# Designing a minibinder against a ParE-like toxin domain

A site that mixes exposed aromatic rings, polar strand residues and charged side chains poses a chemical problem: a binder must cover the nonpolar surface without leaving buried polar groups unpaired. The target here is a ParE-like toxin domain-containing protein from the Parcubacteria group, and the binder is a helical miniprotein of 94 residues. However plausible they seem, all structures and binding effects below are computed, not measured.

Target sequence: MISSTTEKFELLFSKLPPHVQKSARRNLFMWMNNPSHPSLLFKKPFAGKPFWSIRITKGYRAIGYLKSDQMFWFWIGNHDDYERFLAKL

Starting binder: QSMSKEEMIDLLMRLQLSRSASEEVREFMRRRLSRTSRRELRRRIDAFFTARRVIRRVMGGDDGGSSSSSASLLSLSSEWALEMEMEAERERRQ

Mutations always refer to the binder. Each variant is made from, and compared with, the best design so far, called the incumbent.

## 1. Trp80Phe

Trp80, in binder helix 5, packs against target Thr5, Phe13, Arg25 and Leu28. With phenylalanine there, predicted binding is unchanged, and the starting design remains the incumbent. The smaller ring keeps Thr5 and Phe13 and trades the others for target Glu10, suggesting that the full indole is dispensable.

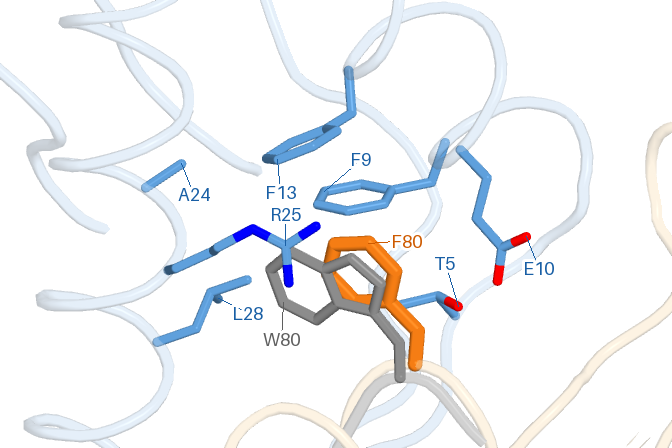
Trp80Phe near target Thr5, Glu10 and Phe13, with the old side chain gray, the new one orange and target residues blue. In every panel, a dashed line is a polar contact in that particular model; some don't hold up in repeat predictions, and the text doesn't count them.

## 2. Leu73Ile

Leu73, in binder helix 4, forms backbone hydrogen bonds with target Glu7 and Lys8. The mutation is predicted to be harmless but is not kept. Ile73 only grazes Glu7, so those bonds appear to contribute little.

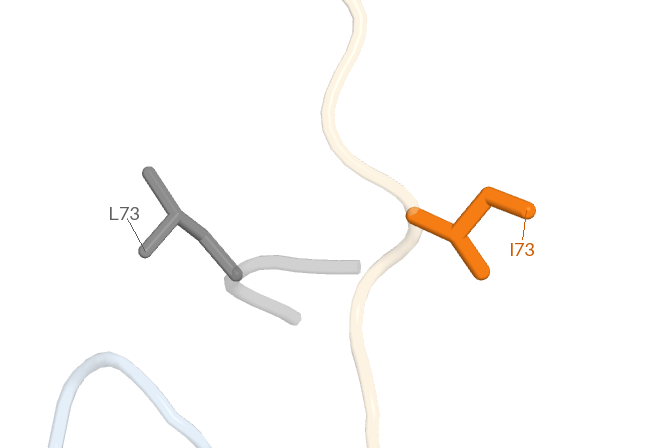
Leu73Ile, with the old binder superposed on the new pose and no target residue close enough to draw.

## 3. Ala51Gly

Ala51, in binder helix 3, rests against target Tyr65 and Phe72. Glycine ranks far worse, and the complex cannot be modelled with confidence. It probably both removes a snugly fitting methyl group and loosens the helix.

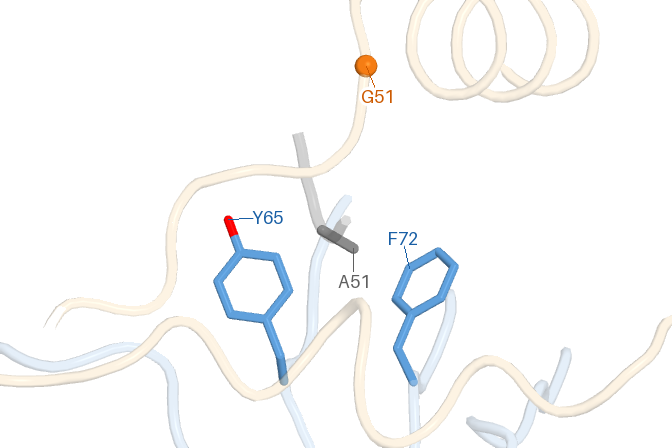
Ala51Gly superposed on the earlier pose, beside target Tyr65 and Phe72.

## 4. Ala51Ser

This mutation adds a hydroxyl to the same methyl group facing target Tyr65 and Phe72. The calculation strongly disfavors it, again giving no reliable pose. A hydroxyl may be costly to bury between aromatic rings, and serine, like glycine, supports a helix less well than alanine.

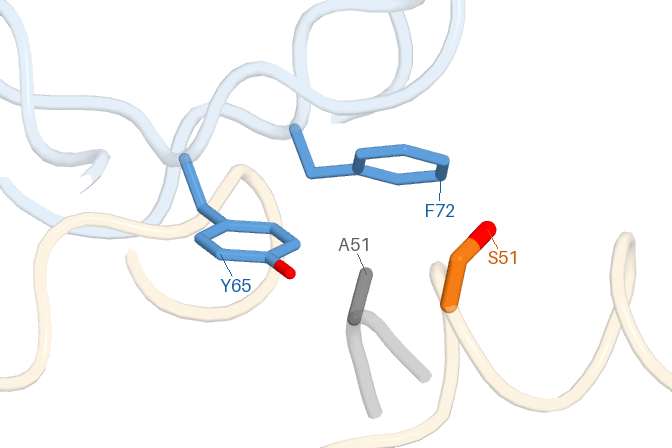
Ala51Ser superposed on the earlier pose, next to target Tyr65 and Phe72.

## 5. Ile55Phe

One helical turn along, binder Ile55 contacts target Thr6, Tyr65 and Phe74. Predicted binding is reduced. Phe55 keeps these partners and adds target Phe72, but binder Val58 loses target Leu89, as though the bulkier ring displaces the end of the helix.

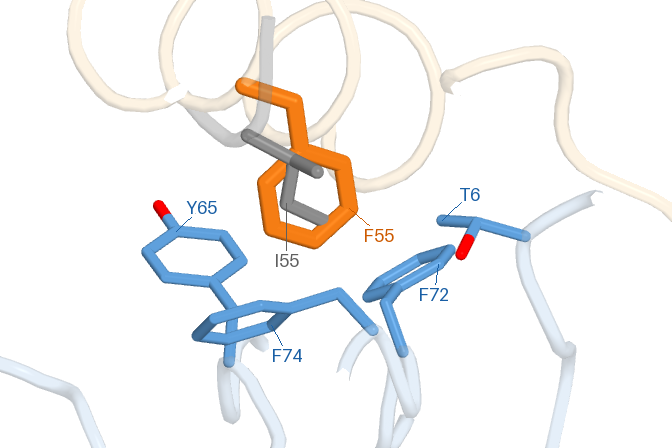
Ile55Phe among target Thr6, Tyr65, Phe72 and Phe74.

## 6. Leu73Asp

Aspartate now replaces the leucine whose backbone bonds to target Glu7 and Lys8. The variant ranks better and becomes the incumbent. Asp73 makes only glancing contact with Glu7, so the contacts do not explain the gain.

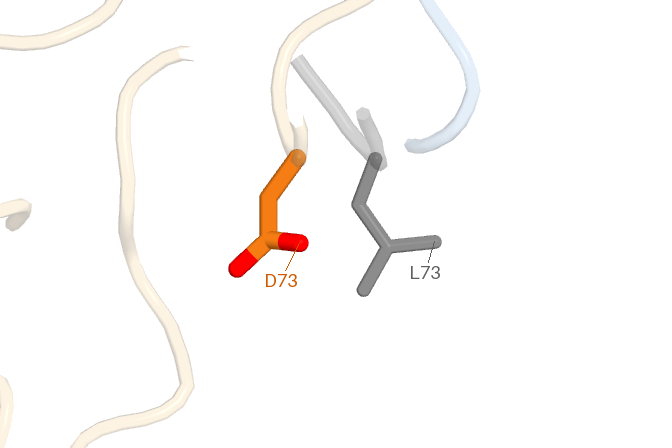
Leu73Asp, with the old binder laid onto the new pose and no target residue within drawing range.

## 7. Ile55Ala

This mutation shortens the binder side chain that meets target Thr6, Tyr65 and Phe74. It is predicted to be very harmful. Ala55 scarcely reaches Thr6 and Phe74, probably leaving a cavity. Together with the phenylalanine result, this suggests a pocket sized for isoleucine.

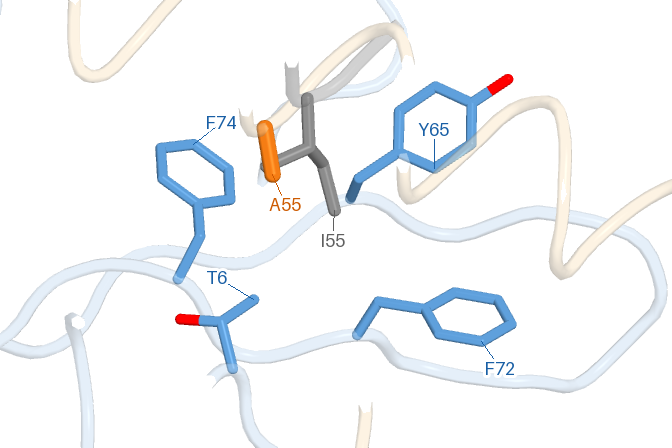
Ile55Ala facing target Thr6, Tyr65, Phe72 and Phe74.

## 8. Met84Ile

Met84, in binder helix 5, lies against target Arg25 and Phe29. The calculation favors isoleucine, which is carried forward. Ile84 has the same partners, while binder Trp80 gains contact with target Glu10. A less flexible side chain may cover this patch at a lower entropic cost.

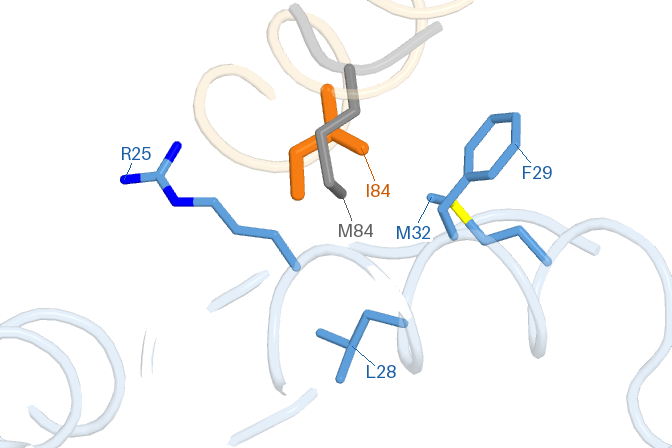
Met84Ile beside target Arg25, Leu28, Phe29 and Met32.

## 9. Ser77Ala

Ser77, in the binder loop preceding helix 5, makes a backbone hydrogen bond with target Thr5. The variant ranks worse. That bond survives, but binder Leu74 loses contact with target Thr6. The loop may sit differently with a nonpolar residue here, although the contacts give only a weak clue.

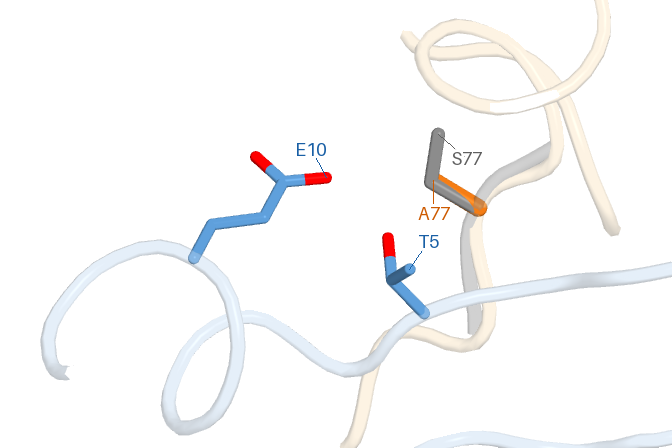
Ser77Ala near target Thr5 and Glu10.

## 10. Arg43Ser/Ala51Trp/Val58Met/Glu85Ala

In binder helix 3, Arg43 touches target Ser68, Ala51 meets Tyr65 and Phe72, and Val58 meets Phe51, Phe74 and Leu89. In helix 5, Glu85 contacts target Met32. Predicted binding is greatly reduced.

Ser43 and Ala85 barely reach their partners, Met58 keeps those of valine, and Trp51 adds target Thr6. Nearby contacts shift, with binder Ala81 losing Met32. Crowding by tryptophan is plausible given the sensitivity of position 51, but no mutation can be singled out.

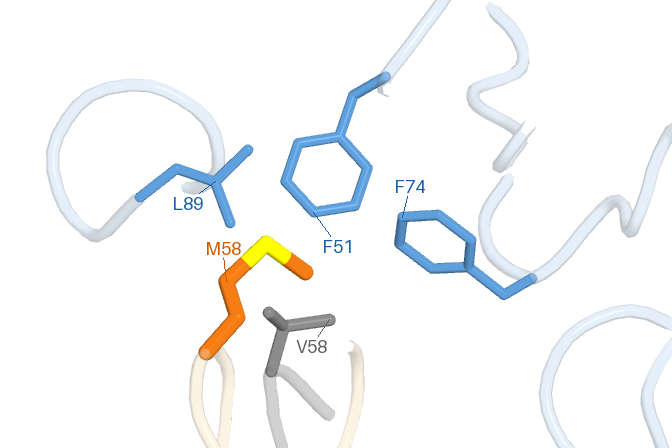
Val58Met, one of this variant's mutations, with target Phe51, Phe74 and Leu89.

## 11. Leu76Ile

Binder loop residue Leu76 packs against target Thr6 and Phe72. Its isomer ranks about equally, and the incumbent stays. Ile76 retains only Phe72, while binder Ile55 picks up Thr6 and the Ser75 backbone bonds to target Glu7, perhaps in compensation.

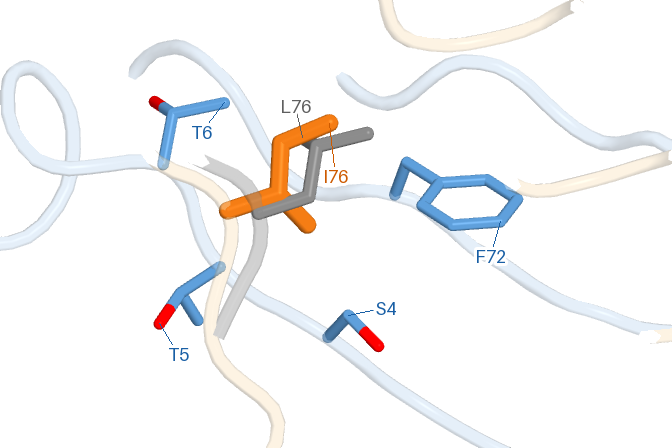
Leu76Ile near target Thr6 and Phe72.

## 12. Thr50Asp

Thr50, in binder helix 3, touches target Tyr65. Aspartate leaves predicted binding unchanged and is not adopted. It adds a hydrogen bond to Tyr65 and a salt bridge to target Lys67, but binder Val58 loses target Phe74, even as Glu85 gains Phe29. The new polar bonds may only repay the cost of removing water from the carboxylate.

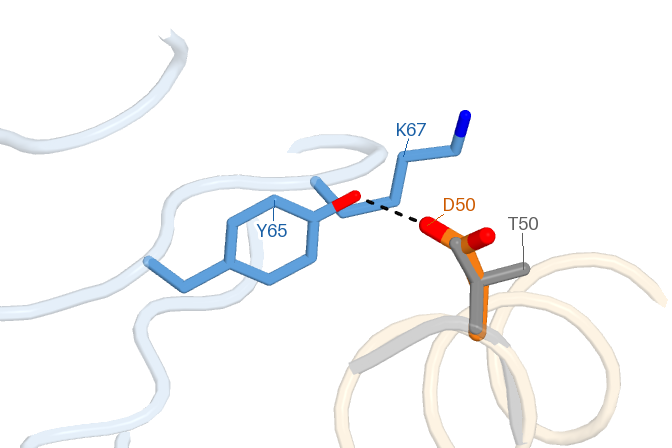
Thr50Asp with target Tyr65 and Lys67.

## 13. Ser75Arg

Binder loop residue Ser75 brushes target Thr5, Thr6 and Glu7. The calculation is indifferent to arginine, so serine stays. Arg75 bonds to Glu7 through its backbone, and binder Trp80 loses target Glu10. No salt bridge appears, so the added charge seems to go unused.

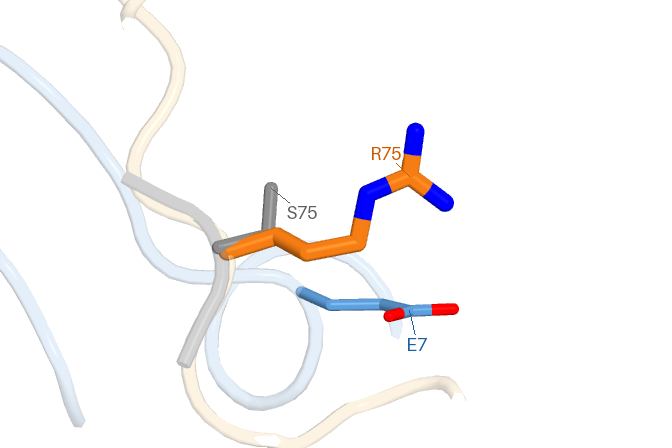
Ser75Arg beside target Glu7.

## 14. Leu76Ile/Ser77Arg/Trp80Phe/Ala81Ile

In the binder loop, Leu76 contacts target Thr6 and Phe72, and Ser77 bonds to the Thr5 backbone. In helix 5, Trp80 spans target Thr5, Phe9, Glu10, Phe13, Arg25 and Leu28, while Ala81 meets Ser3 and Met32. Predicted binding is improved, and the whole set enters the incumbent.

Arg77 keeps the backbone bond and adds a salt bridge to target Glu7, and Ile81 extends its packing to Ser4 and Thr5. Ile76 gives up Thr6, and Phe80 gives up Arg25 and Leu28. Elsewhere, binder Arg43 bonds to target Ser68 and Asp69, while binder Ser78 loses its bond to Ser4. Because Leu76Ile and Trp80Phe were neutral alone, the salt bridge and fuller packing are likely contributors, but neither is isolated.

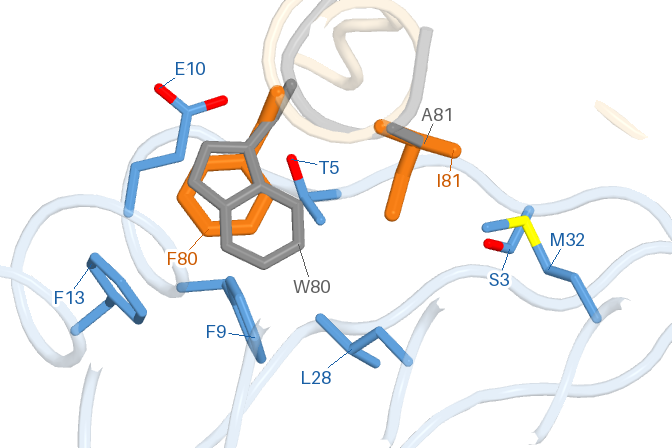
Trp80Phe and Ala81Ile among target Ser3, Thr5, Phe9, Glu10, Phe13 and Met32.

## 15. Val54Pro

Val54, in binder helix 3, packs against target Phe51 and Tyr65. Proline is heavily disfavored by the calculation, and no trustworthy pose emerges. Lacking an amide hydrogen, it probably disrupts the helix that positions Ala51 and Ile55.

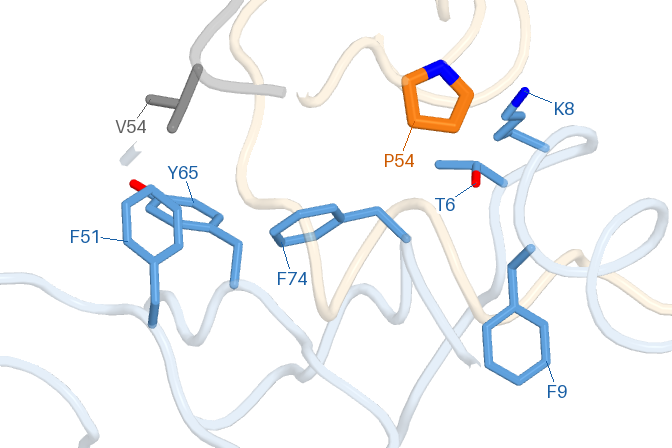
Val54Pro superposed on the earlier pose, near target Phe51, Tyr65 and Phe74.

## 16. Val58Thr

Binder Val58 contacts target Phe51, Phe74 and Leu89. The similarly shaped threonine is predicted to be harmless, though valine is retained. Thr58 keeps only Phe51, suggesting that packing matters less toward this end of helix 3.

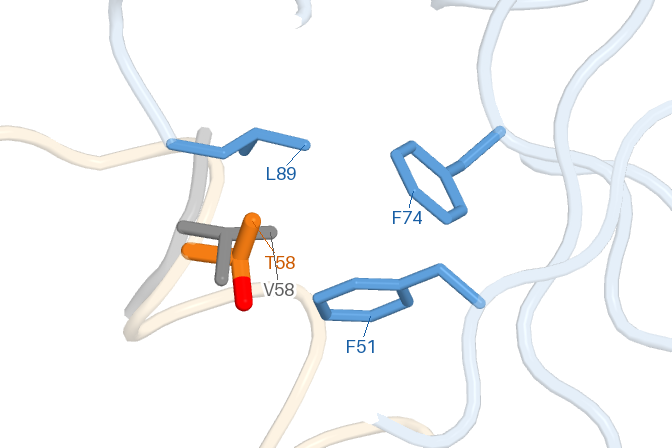
Val58Thr with target Phe51, Phe74 and Leu89.

## 17. Ala47Trp/Ser75Asn/Ile76Met/Ile81Met

Ala47, in binder helix 3, meets target Lys67 and Phe72. In the loop, Ser75 bonds to target Glu7 and Ile76 touches Phe72, while Ile81 in helix 5 covers Ser3, Ser4, Thr5 and Met32. The combination ranks worse.

Asn75, Met76 and Met81 preserve their contacts, with Met81 adding target Leu28. Trp47 leaves Phe72 for target Ser68 and Gln70. Binder Arg43 loses Ser68, Thr50 loses Tyr65, and Glu40 approaches the like-charged target Asp69. Tryptophan may displace helix 3, but the effects cannot be separated.

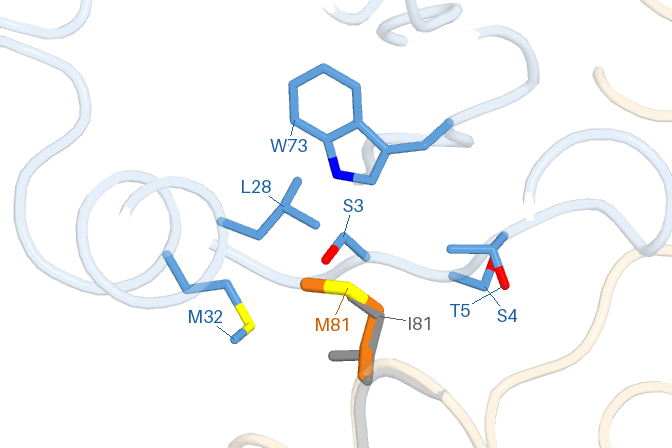
Ile81Met, one of this variant's mutations, near target Ser3, Ser4, Thr5, Leu28 and Met32.

## 18. Asp73Leu

In the incumbent, binder Asp73 forms backbone bonds with target Glu7 and Lys8 and packs against Lys8. Restoring leucine leaves predicted binding unchanged, and aspartate stays. The contacts are the same, so the earlier advantage of aspartate appears to depend on context.

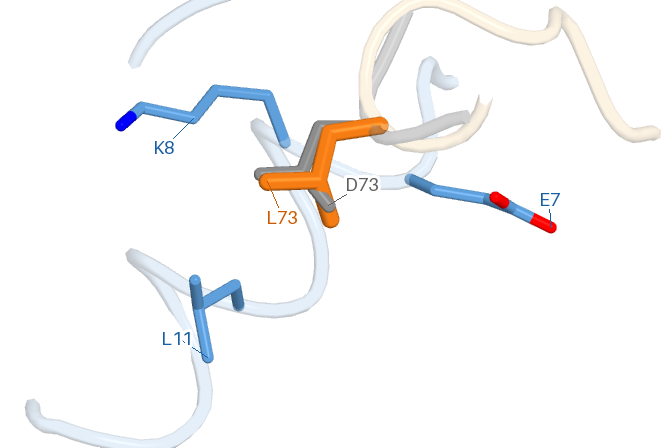
Asp73Leu beside target Glu7, Lys8 and Leu11.

## The resulting design

The best design is variant 14, carrying Leu73Asp/Leu76Ile/Ser77Arg/Trp80Phe/Ala81Ile/Met84Ile. It ranks far better than the start, and its interface is predicted with confidence.

Final binder: QSMSKEEMIDLLMRLQLSRSASEEVREFMRRRLSRTSRRELRRRIDAFFTARRVIRRVMGGDDGGSSSSSASDLSIRSEFILEIEMEAERERRQ

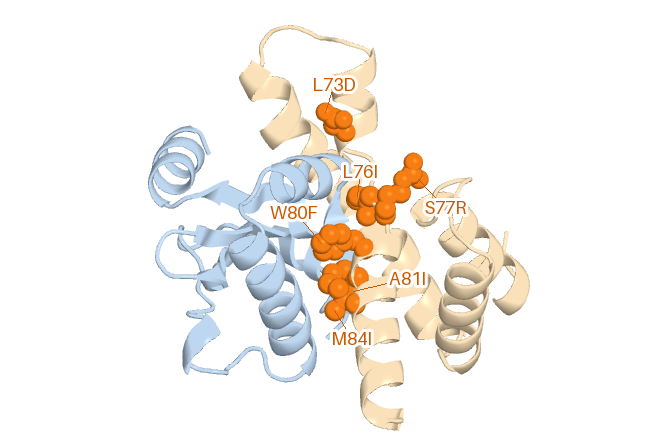
The final complex, with the target pale blue, the binder pale orange and side chains that differ from the start as orange spheres.

## What this target wants from a binder

The predictions favor an unbroken helix 3 against target Phe51, Tyr65, Phe72 and Phe74, with alanine at binder position 51, valine at 54 and isoleucine at 55. They disfavor glycine or serine at 51, proline at 54, and either alanine or phenylalanine at 55. Tryptophan at 47 or 51 is suspect, though tested only in combinations. Positions 50 and 58 are more forgiving.

The binder loop pairs its backbone with target Thr5 and Glu7. The predictions favor a polar residue over alanine at 77, where the best design's arginine also reaches Glu7, and accept leucine or isoleucine at 76. Positions 73 and 75 show no consistent side-chain preference.

On helix 5, the predictions accept either tryptophan or phenylalanine at 80 against target Phe13, and favor isoleucine over methionine at 84 against Arg25 and Phe29. Isoleucine at 81, against Met32, is supported only as part of a set. Throughout, they favor side chains that fit the available space, and extra contacts alone do not ensure better predicted binding.